Nanobody variants against the BRCT domain of Lactobacillus gasseri DNA ligase

The nanobody covers a mixed surface on the BRCT domain of Lactobacillus gasseri DNA ligase. Two helices and their adjoining loops bring phenylalanines and isoleucines together in a hydrophobic patch, bordered by acidic side chains and lysines.

Target sequence: APDNFFKEKTVVLTGKLSDFTRSEFTKKLQDLGAKVTGSVSKKTDYLIYGADAGSKKDKAEKLQVPMLTEQEAIAKIEK

Starting nanobody: DVQLVESGGGLVQAGGSLRLSCAASGFTFDTIYEYWGRQAPGKGREWVSGINARIGRIAYASSVKGRFTISRDNAKNTLYLQMNNLKPEDTALYYCARVETLRDGSFTAYWGQGTQVTVSS

Structure prediction before any mutation:
Amino acid sequence: APDNFFKEKTVVLTGKLSDFTRSEFTKKLQDLGAKVTGSVSKKTDYLIYGADAGSKKDKAEKLQVPMLTEQEAIAKIEK
Amino acid sequence: DVQLVESGGGLVQAGGSLRLSCAASGFTFDTIYEYWGRQAPGKGREWVSGINARIGRIAYASSVKGRFTISRDNAKNTLYLQMNNLKPEDTALYYCARVETLRDGSFTAYWGQGTQVTVSS
Repeated sequence: APDNFFKEKTVVLTGKLSDFTRSEFTKKLQDLGAKVTGSVSKKTDYLIYGADAGSKKDKAEKLQVPMLTEQEAIAKIEK
Repeated sequence: DVQLVESGGGLVQAGGSLRLSCAASGFTFDTIYEYWGRQAPGKGREWVSGINARIGRIAYASSVKGRFTISRDNAKNTLYLQMNNLKPEDTALYYCARVETLRDGSFTAYWGQGTQVTVSS
């Protein structure tokens, strides 16, 4: 199988996305084997954020959770 | 039967220009997003610029804004990237991608094999 950046990763998706709906992005992440959760914690592997990300982005920074913009995350998604 | 074929790469001196092309064939679904990405040696994939067909939005990574221009020729089903004022840090394999909507509310992406751009100082 091809490499899968998001397989078995815990991901939080937050803020207003520019290019995709949160529903379609969430579905894709789940299809790739990610666990999409609503809260940032020490167990979070990536925060994917759009505009107005607010307190979740701040918490990710404090907990040193890696962060990706919507577009950066798209570039990591494989077939 | 979908295919994306990039062309237009090459060796160019810093400050120079190149125009990349991405010819698409075989797509029968509605494309919602097309983009250029790049991958420098030893680095991960980097999003460069995209066109959202659903809402008409064009966007650029901050590192290329003002120097690169994305455009599309619908008649030729071809995506372009005009690259001006090239810098050595722009050296990478450049690839195009096309994102299509699936029935289940998800999407899938297709990529070309890429075209090499090398910028010498």

All structures and binding effects described here are computed, and none is measured. Each round mutates the reference, meaning the best design so far, and mutations carry forward only when they improve on it. Numbering runs sequentially along each chain rather than by an antibody scheme, and residues belong to the nanobody unless marked as the target's.

1. D104Q/F107P changes two CDR3 residues. D104 lies near the like charge of target D31, while F107 rests against target F20, E24, K28, I74 and I77, its backbone hydrogen bonding to that lysine. If both mutations are made, predicted binding is far poorer. No reliable pose emerges. Losing the aromatic ring and backbone NH to proline is a likely cause, though the two mutations are not separated.

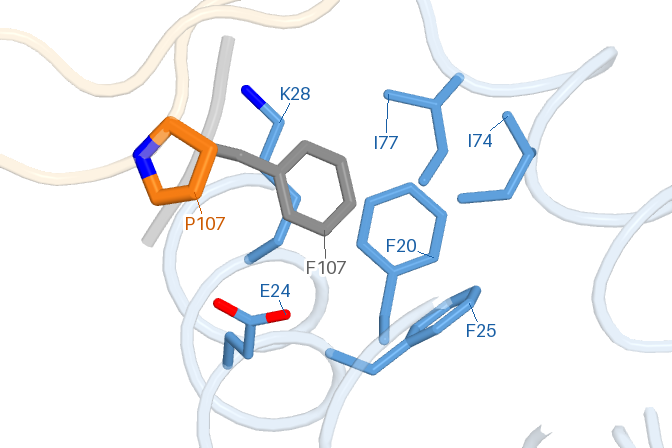
F107P laid onto the reference pose by target F20, E24, F25, K28, I74 and I77, with the old side chain gray, the new one orange and target residues blue. The close-ups each come from a single predicted structure, whose polar contacts are dashed; the text follows the consensus of the predictions, so the two can differ.

2. I55K/S106G alters I55 in CDR2, which grazes target S18, and S106 in CDR3, which lies against target K27. Variant and reference are predicted to bind about equally. K55 hydrogen bonds to the backbone of target S18, while G106 only brushes target E24 and K27. A small gain may offset a small loss, or neither may matter.

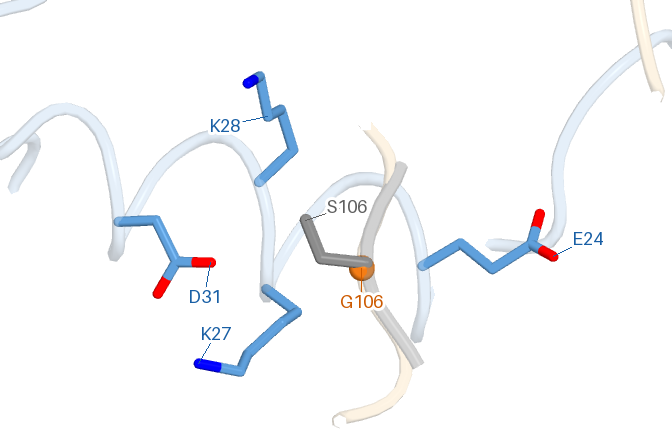
S106G beside target E24, K27, K28 and D31.

3. N52K replaces a CDR2 asparagine that hydrogen bonds to both the backbone and side chain of target D19. Once it is in the sequence, computed affinity is far lower. The variant cannot be placed with confidence. Although lysine complements the aspartate's charge, it is probably too long for a site where a short amide fits closely.

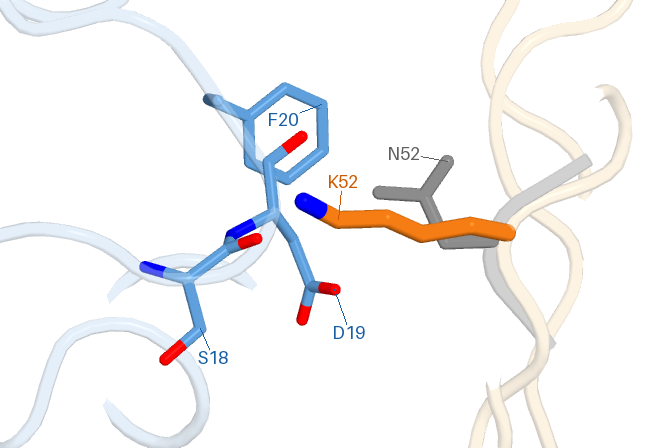
N52K laid onto the reference pose by target S18, D19 and F20.

4. R54Q removes the CDR2 arginine that forms a salt bridge with target E24. With this mutation, binding is expected to be much poorer. There is no dependable pose to inspect, but the result suggests that this acidic edge of the target needs a positive partner, which glutamine cannot supply.

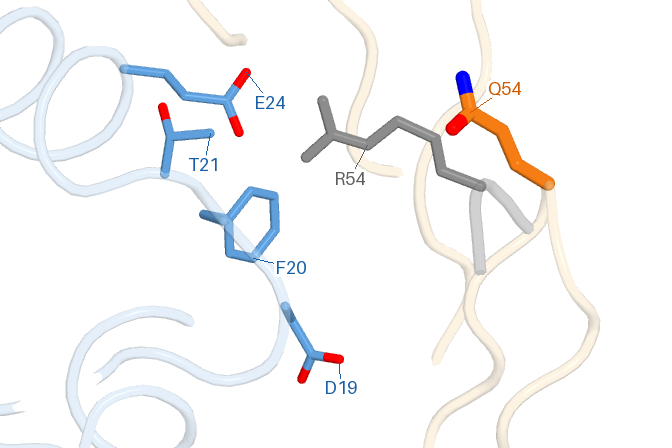
R54Q laid onto the reference pose by target D19, F20, T21 and E24.

5. D104G/S106T removes the CDR3 charge near target D31 and enlarges the serine resting on target K27. Set against the reference, the variant is predicted to bind about the same. T106 keeps the packing on target K27, which G104 only skims. The extra methyl group seems tolerated, and relieving the repulsion brings no evident benefit in this pair.

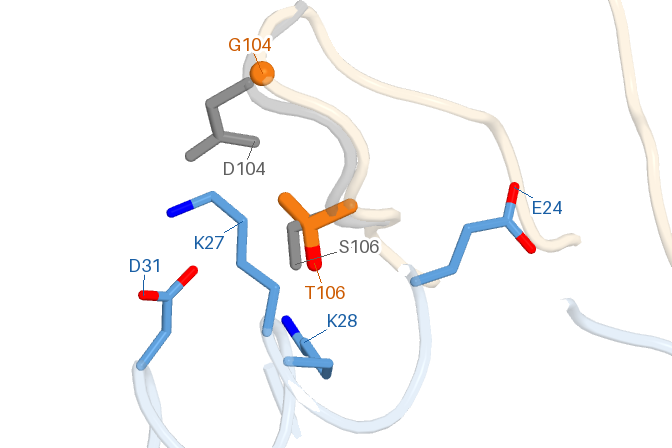
D104G/S106T beside target E24, K27, K28 and D31.

6. S106G/T108S trims two CDR3 side chains: S106, against target K27, and T108, just within reach of target K28. With both in place, modelled affinity is essentially unchanged. G106 grazes target E24 and K27, and S108 grazes target K28 and K79. Neither original side chain appears to contribute much here.

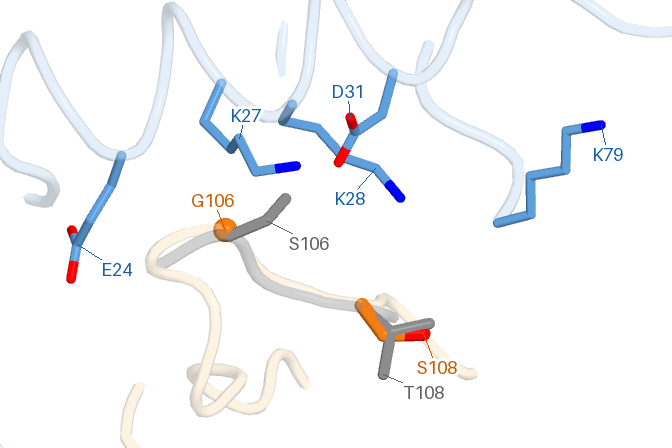
S106G/T108S beside target E24, K27, K28, D31 and K79.

7. A109V enlarges a CDR3 alanine that lightly touches target K79. If it is made, predicted binding is better, and the variant becomes the reference. V109 has no consistent target contact, but S106 gains a hydrogen bond to target D31. The benefit may be indirect, with the branched valine steadying the loop.

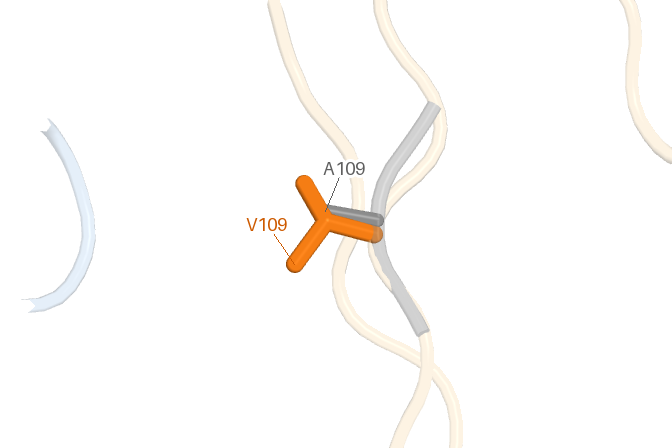
A109V, with no target residue close enough to be drawn.

8. D104G now comes alone. In this reference, D104 lies against target K27 and forms a salt bridge with it, while staying close to target D31. The two designs are computed to bind about equally. G104 keeps only a faint contact with target K27, so losing an attraction and a repulsion together may leave the balance even.

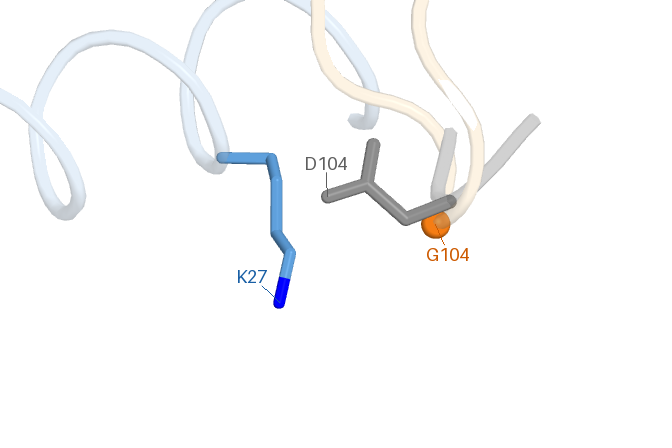
D104G beside target K27.

9. R54N/F107R replaces both the arginine paired with target E24 and the phenylalanine on the hydrophobic patch. Once these are in the sequence, predicted affinity is far lower. No convincing pose is found. Either change could be responsible, since one removes a salt bridge and the other brings a charge to a largely nonpolar site.

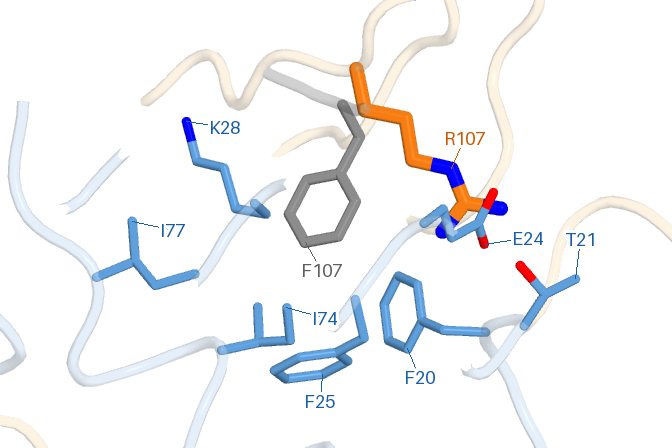
F107R laid onto the reference pose by target F20, E24, F25, K28, I74 and I77.

10. R54H/R57L exchanges two CDR2 arginines. R54 pairs with target E24, while R57 pairs with target D19 and both touches and hydrogen bonds to target S18. With these mutations, binding is expected to be far poorer. The pose is uncertain. Histidine is mostly neutral and leucine nonpolar, so the acidic edge probably lacks countercharge, though each mutation's share is unknown.

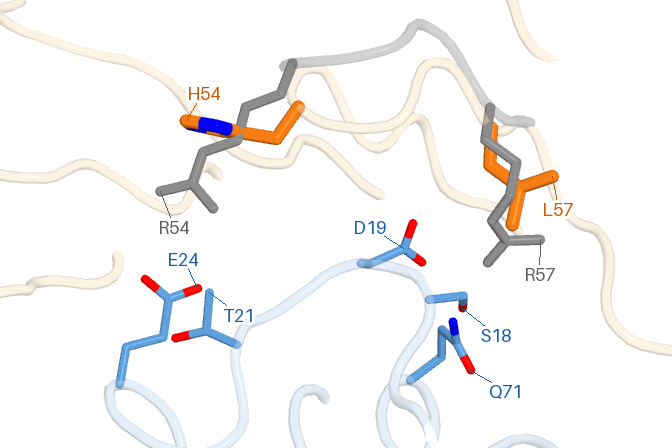
R54H/R57L laid onto the reference pose by target S18, D19, T21, E24 and Q71.

11. F29L/T101L changes one residue in CDR1 and one in CDR3, neither in regular contact with the target. The variant is predicted to bind tighter and becomes the reference. L29 stays off the interface, and L101 just reaches target E24. R54 gains a hydrogen bond to the backbone of target D19, while framework W111 loses its packing on target K79. The loops may settle more favorably, but neither mutation can be credited alone.

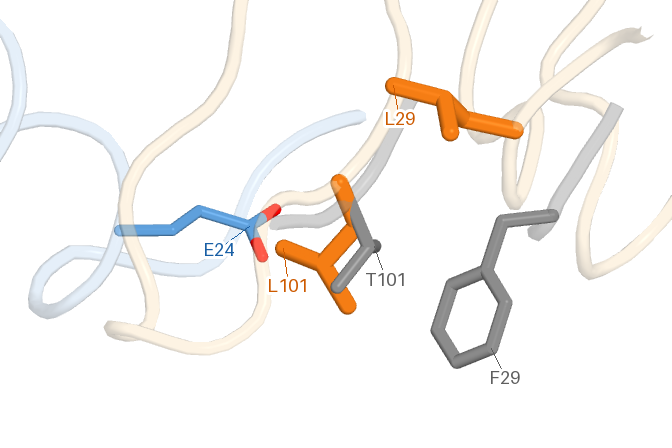
F29L/T101L with target E24.

12. Y35K replaces a CDR1 tyrosine lying against target I74 and A75. With lysine there, computed affinity is much lower. The complex has no trustworthy pose. A flexible, charged side chain is presumably a poor substitute for a broad ring on this nonpolar stretch of helix.

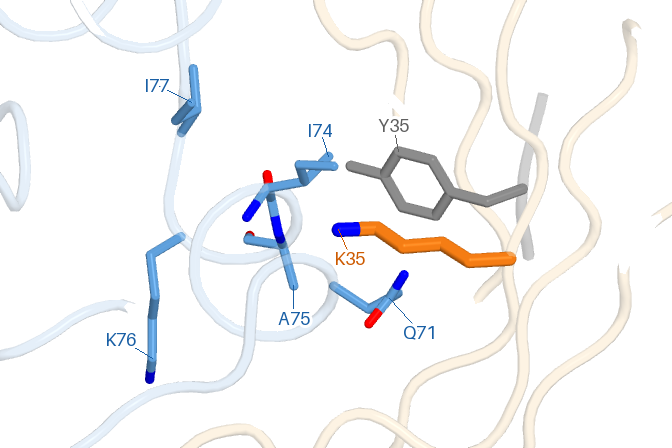
Y35K beside target Q71, I74, A75, K76 and I77.

13. D30R/D104S removes two aspartates. D30 in CDR1 has no lasting target contact, and D104 rests on target K27 near target D31. If both are made, predicted binding is better, and this becomes the reference. The S104 backbone hydrogen bonds to target K27, F107 renews its packing on target F20, and R30 stays off the interface. The new bond or the more positive overall charge may help. Simply removing the charge at 104 did little in round 8.

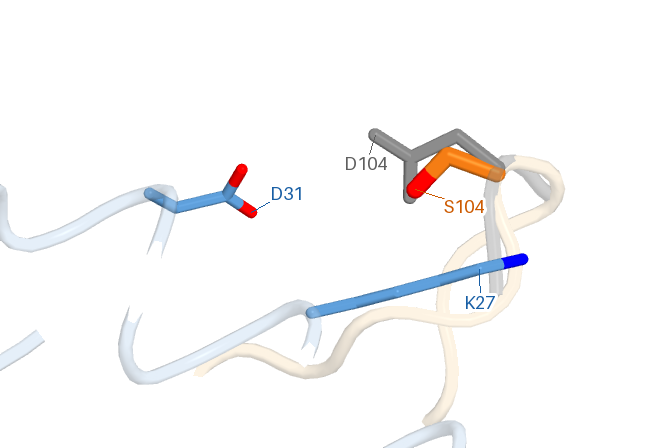
D104S beside target K27 and D31.

14. Y33H/F107W swaps two rings. Y33 in CDR1 lies against target D19 and F20, and F107 covers the hydrophobic patch, now including target F25. The variant is predicted to bind far more weakly than the reference. H33 hydrogen bonds to target D19 but leaves target F20. W107 bonds to the backbone of target E24 but no longer packs against target F25 or I74, and Y35 and R54 each lose a hydrogen bond. The new polar contacts apparently cannot repay the poorer fit.

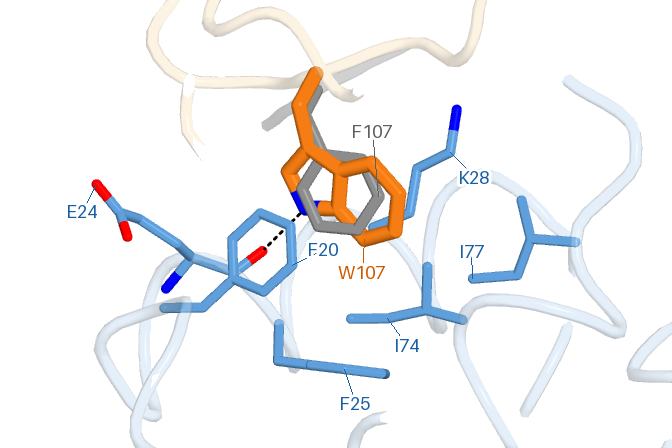
F107W beside target F20, E24, F25, K28, I74 and I77.

15. I55P puts proline at the CDR2 position that grazes target S18. Once it is in the sequence, modelled affinity is lower. P55 makes no consistent contact, and R57 loses its hydrogen bond to target S18, although Y33, V99 and W111 gain contacts. These shifts do not clearly explain the decline. Since lysine was tolerated in round 2, proline's constraint on the backbone is a plausible cause.

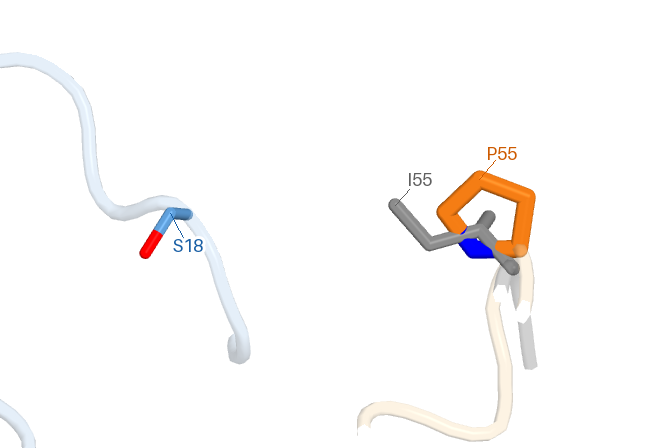
I55P beside target S18.

16. V99L/F107N changes V99 in CDR3, which touches target I74, along with F107 on the same hydrophobic patch. With this pair, binding is expected to be far poorer. No reliable pose results. A small polar amide probably cannot cover the patch as phenylalanine does, and the larger leucine may add crowding.

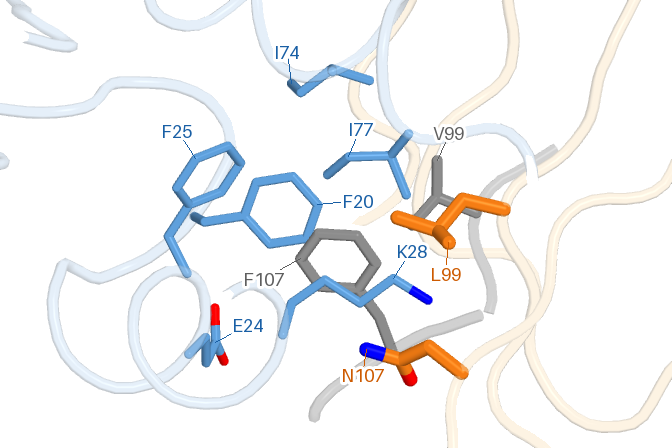
V99L/F107N laid onto the reference pose by target F20, E24, F25, K28, I74 and I77.

17. Y33R/R54A replaces the tyrosine on target D19 and F20, and the arginine that bonds to target E24 and the backbone of target D19. Variant and reference are predicted to bind about equally. A54 loses contact, but R33 takes up that backbone hydrogen bond and keeps the tyrosine's packing partners. Nearby, Y35 gains a hydrogen bond to target D19 as N52 loses one. Comparison with round 4 suggests that arginine at 33 can stand in for arginine at 54.

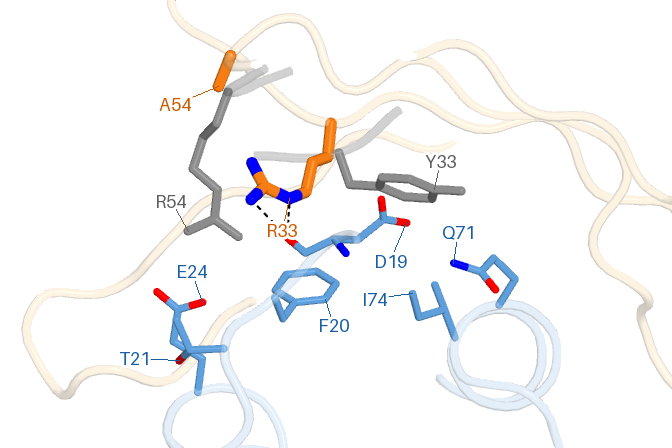
Y33R/R54A beside target D19, F20, T21, E24, Q71 and I74.

18. R57Q removes the arginine that hydrogen bonds to target S18 and forms a salt bridge with target D19. With glutamine in place, computed affinity is about the same. Q57 has no regular contact, and Y33 replaces N52 in a hydrogen bond to target D19. The R45 backbone also loses its bond to target K76. R57 seems dispensable, perhaps because R54 still supplies positive charge nearby.

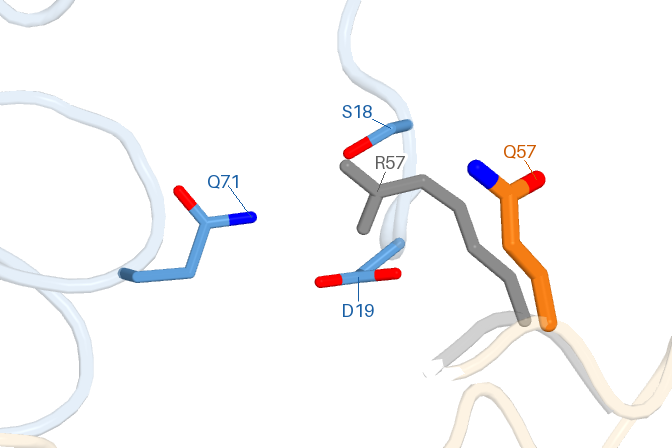
R57Q beside target S18, D19 and Q71.

19. I32T/V109Y alters I32 in CDR1, which rests on target F20, and V109, which now skims target I74, I77, E78 and K79. If both are made, predicted binding is far poorer. T32 hardly reaches target F20. Y109 packs against target I74 and I77 and hydrogen bonds to the former's backbone, but V99 and F107 lose their packing on target I74, and S104 its bond to target K27. Tyrosine may displace useful neighbors while threonine weakens a nonpolar contact.

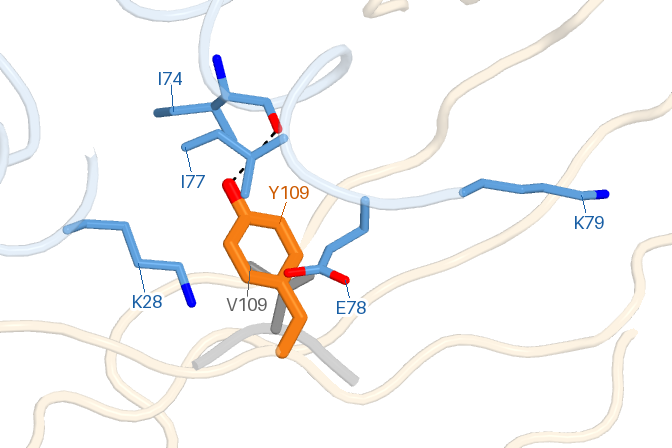
V109Y beside target K28, I74, I77, E78 and K79.

The best design is the reference from round 13, carrying F29L/D30R/T101L/D104S/A109V. It is predicted to bind far better than the starting nanobody, with a confidently modelled interface.

Final nanobody: DVQLVESGGGLVQAGGSLRLSCAASGFTLRTIYEYWGRQAPGKGREWVSGINARIGRIAYASSVKGRFTISRDNAKNTLYLQMNNLKPEDTALYYCARVELLRSGSFTVYWGQGTQVTVSS

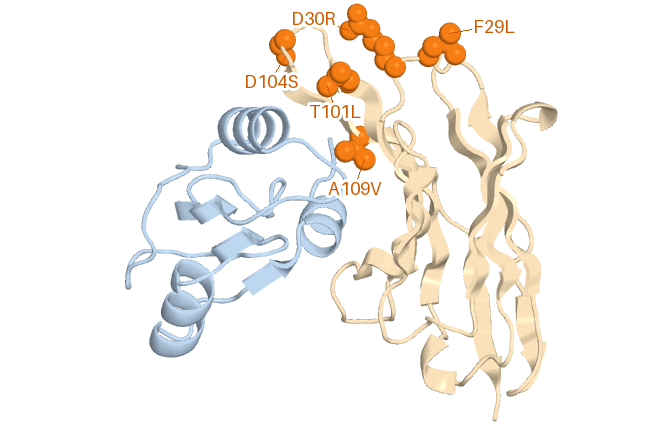
The whole final complex, with the target pale blue, the nanobody pale orange and side chains that differ from the start as orange spheres.

The predictions favor a binder that fits closely over target F20, F25, I74 and I77. F107 is central, supported by Y35, I32, Y33 and V99. Every variant that replaces F107 fares far worse, even with tryptophan, although each also carries a second mutation. At 35, tyrosine is strongly preferred to lysine.

Along the acidic edge at target D19 and E24, they favor a short amide at 52 and a well-placed arginine, either at 54 or apparently at 33. The arginine at 57 is optional. Near target K27 and D31, positions 104 and 106 accept several small side chains, and the best design has serine at both.

The predicted gains come from the margins of the interface: valine at 109, leucines at 29 and 101 together, and R30 with S104. The changes to avoid are charged or polar replacements on the hydrophobic patch, lysine at 52, proline at 55, uncompensated loss of R54, and probably a bulky ring at 109.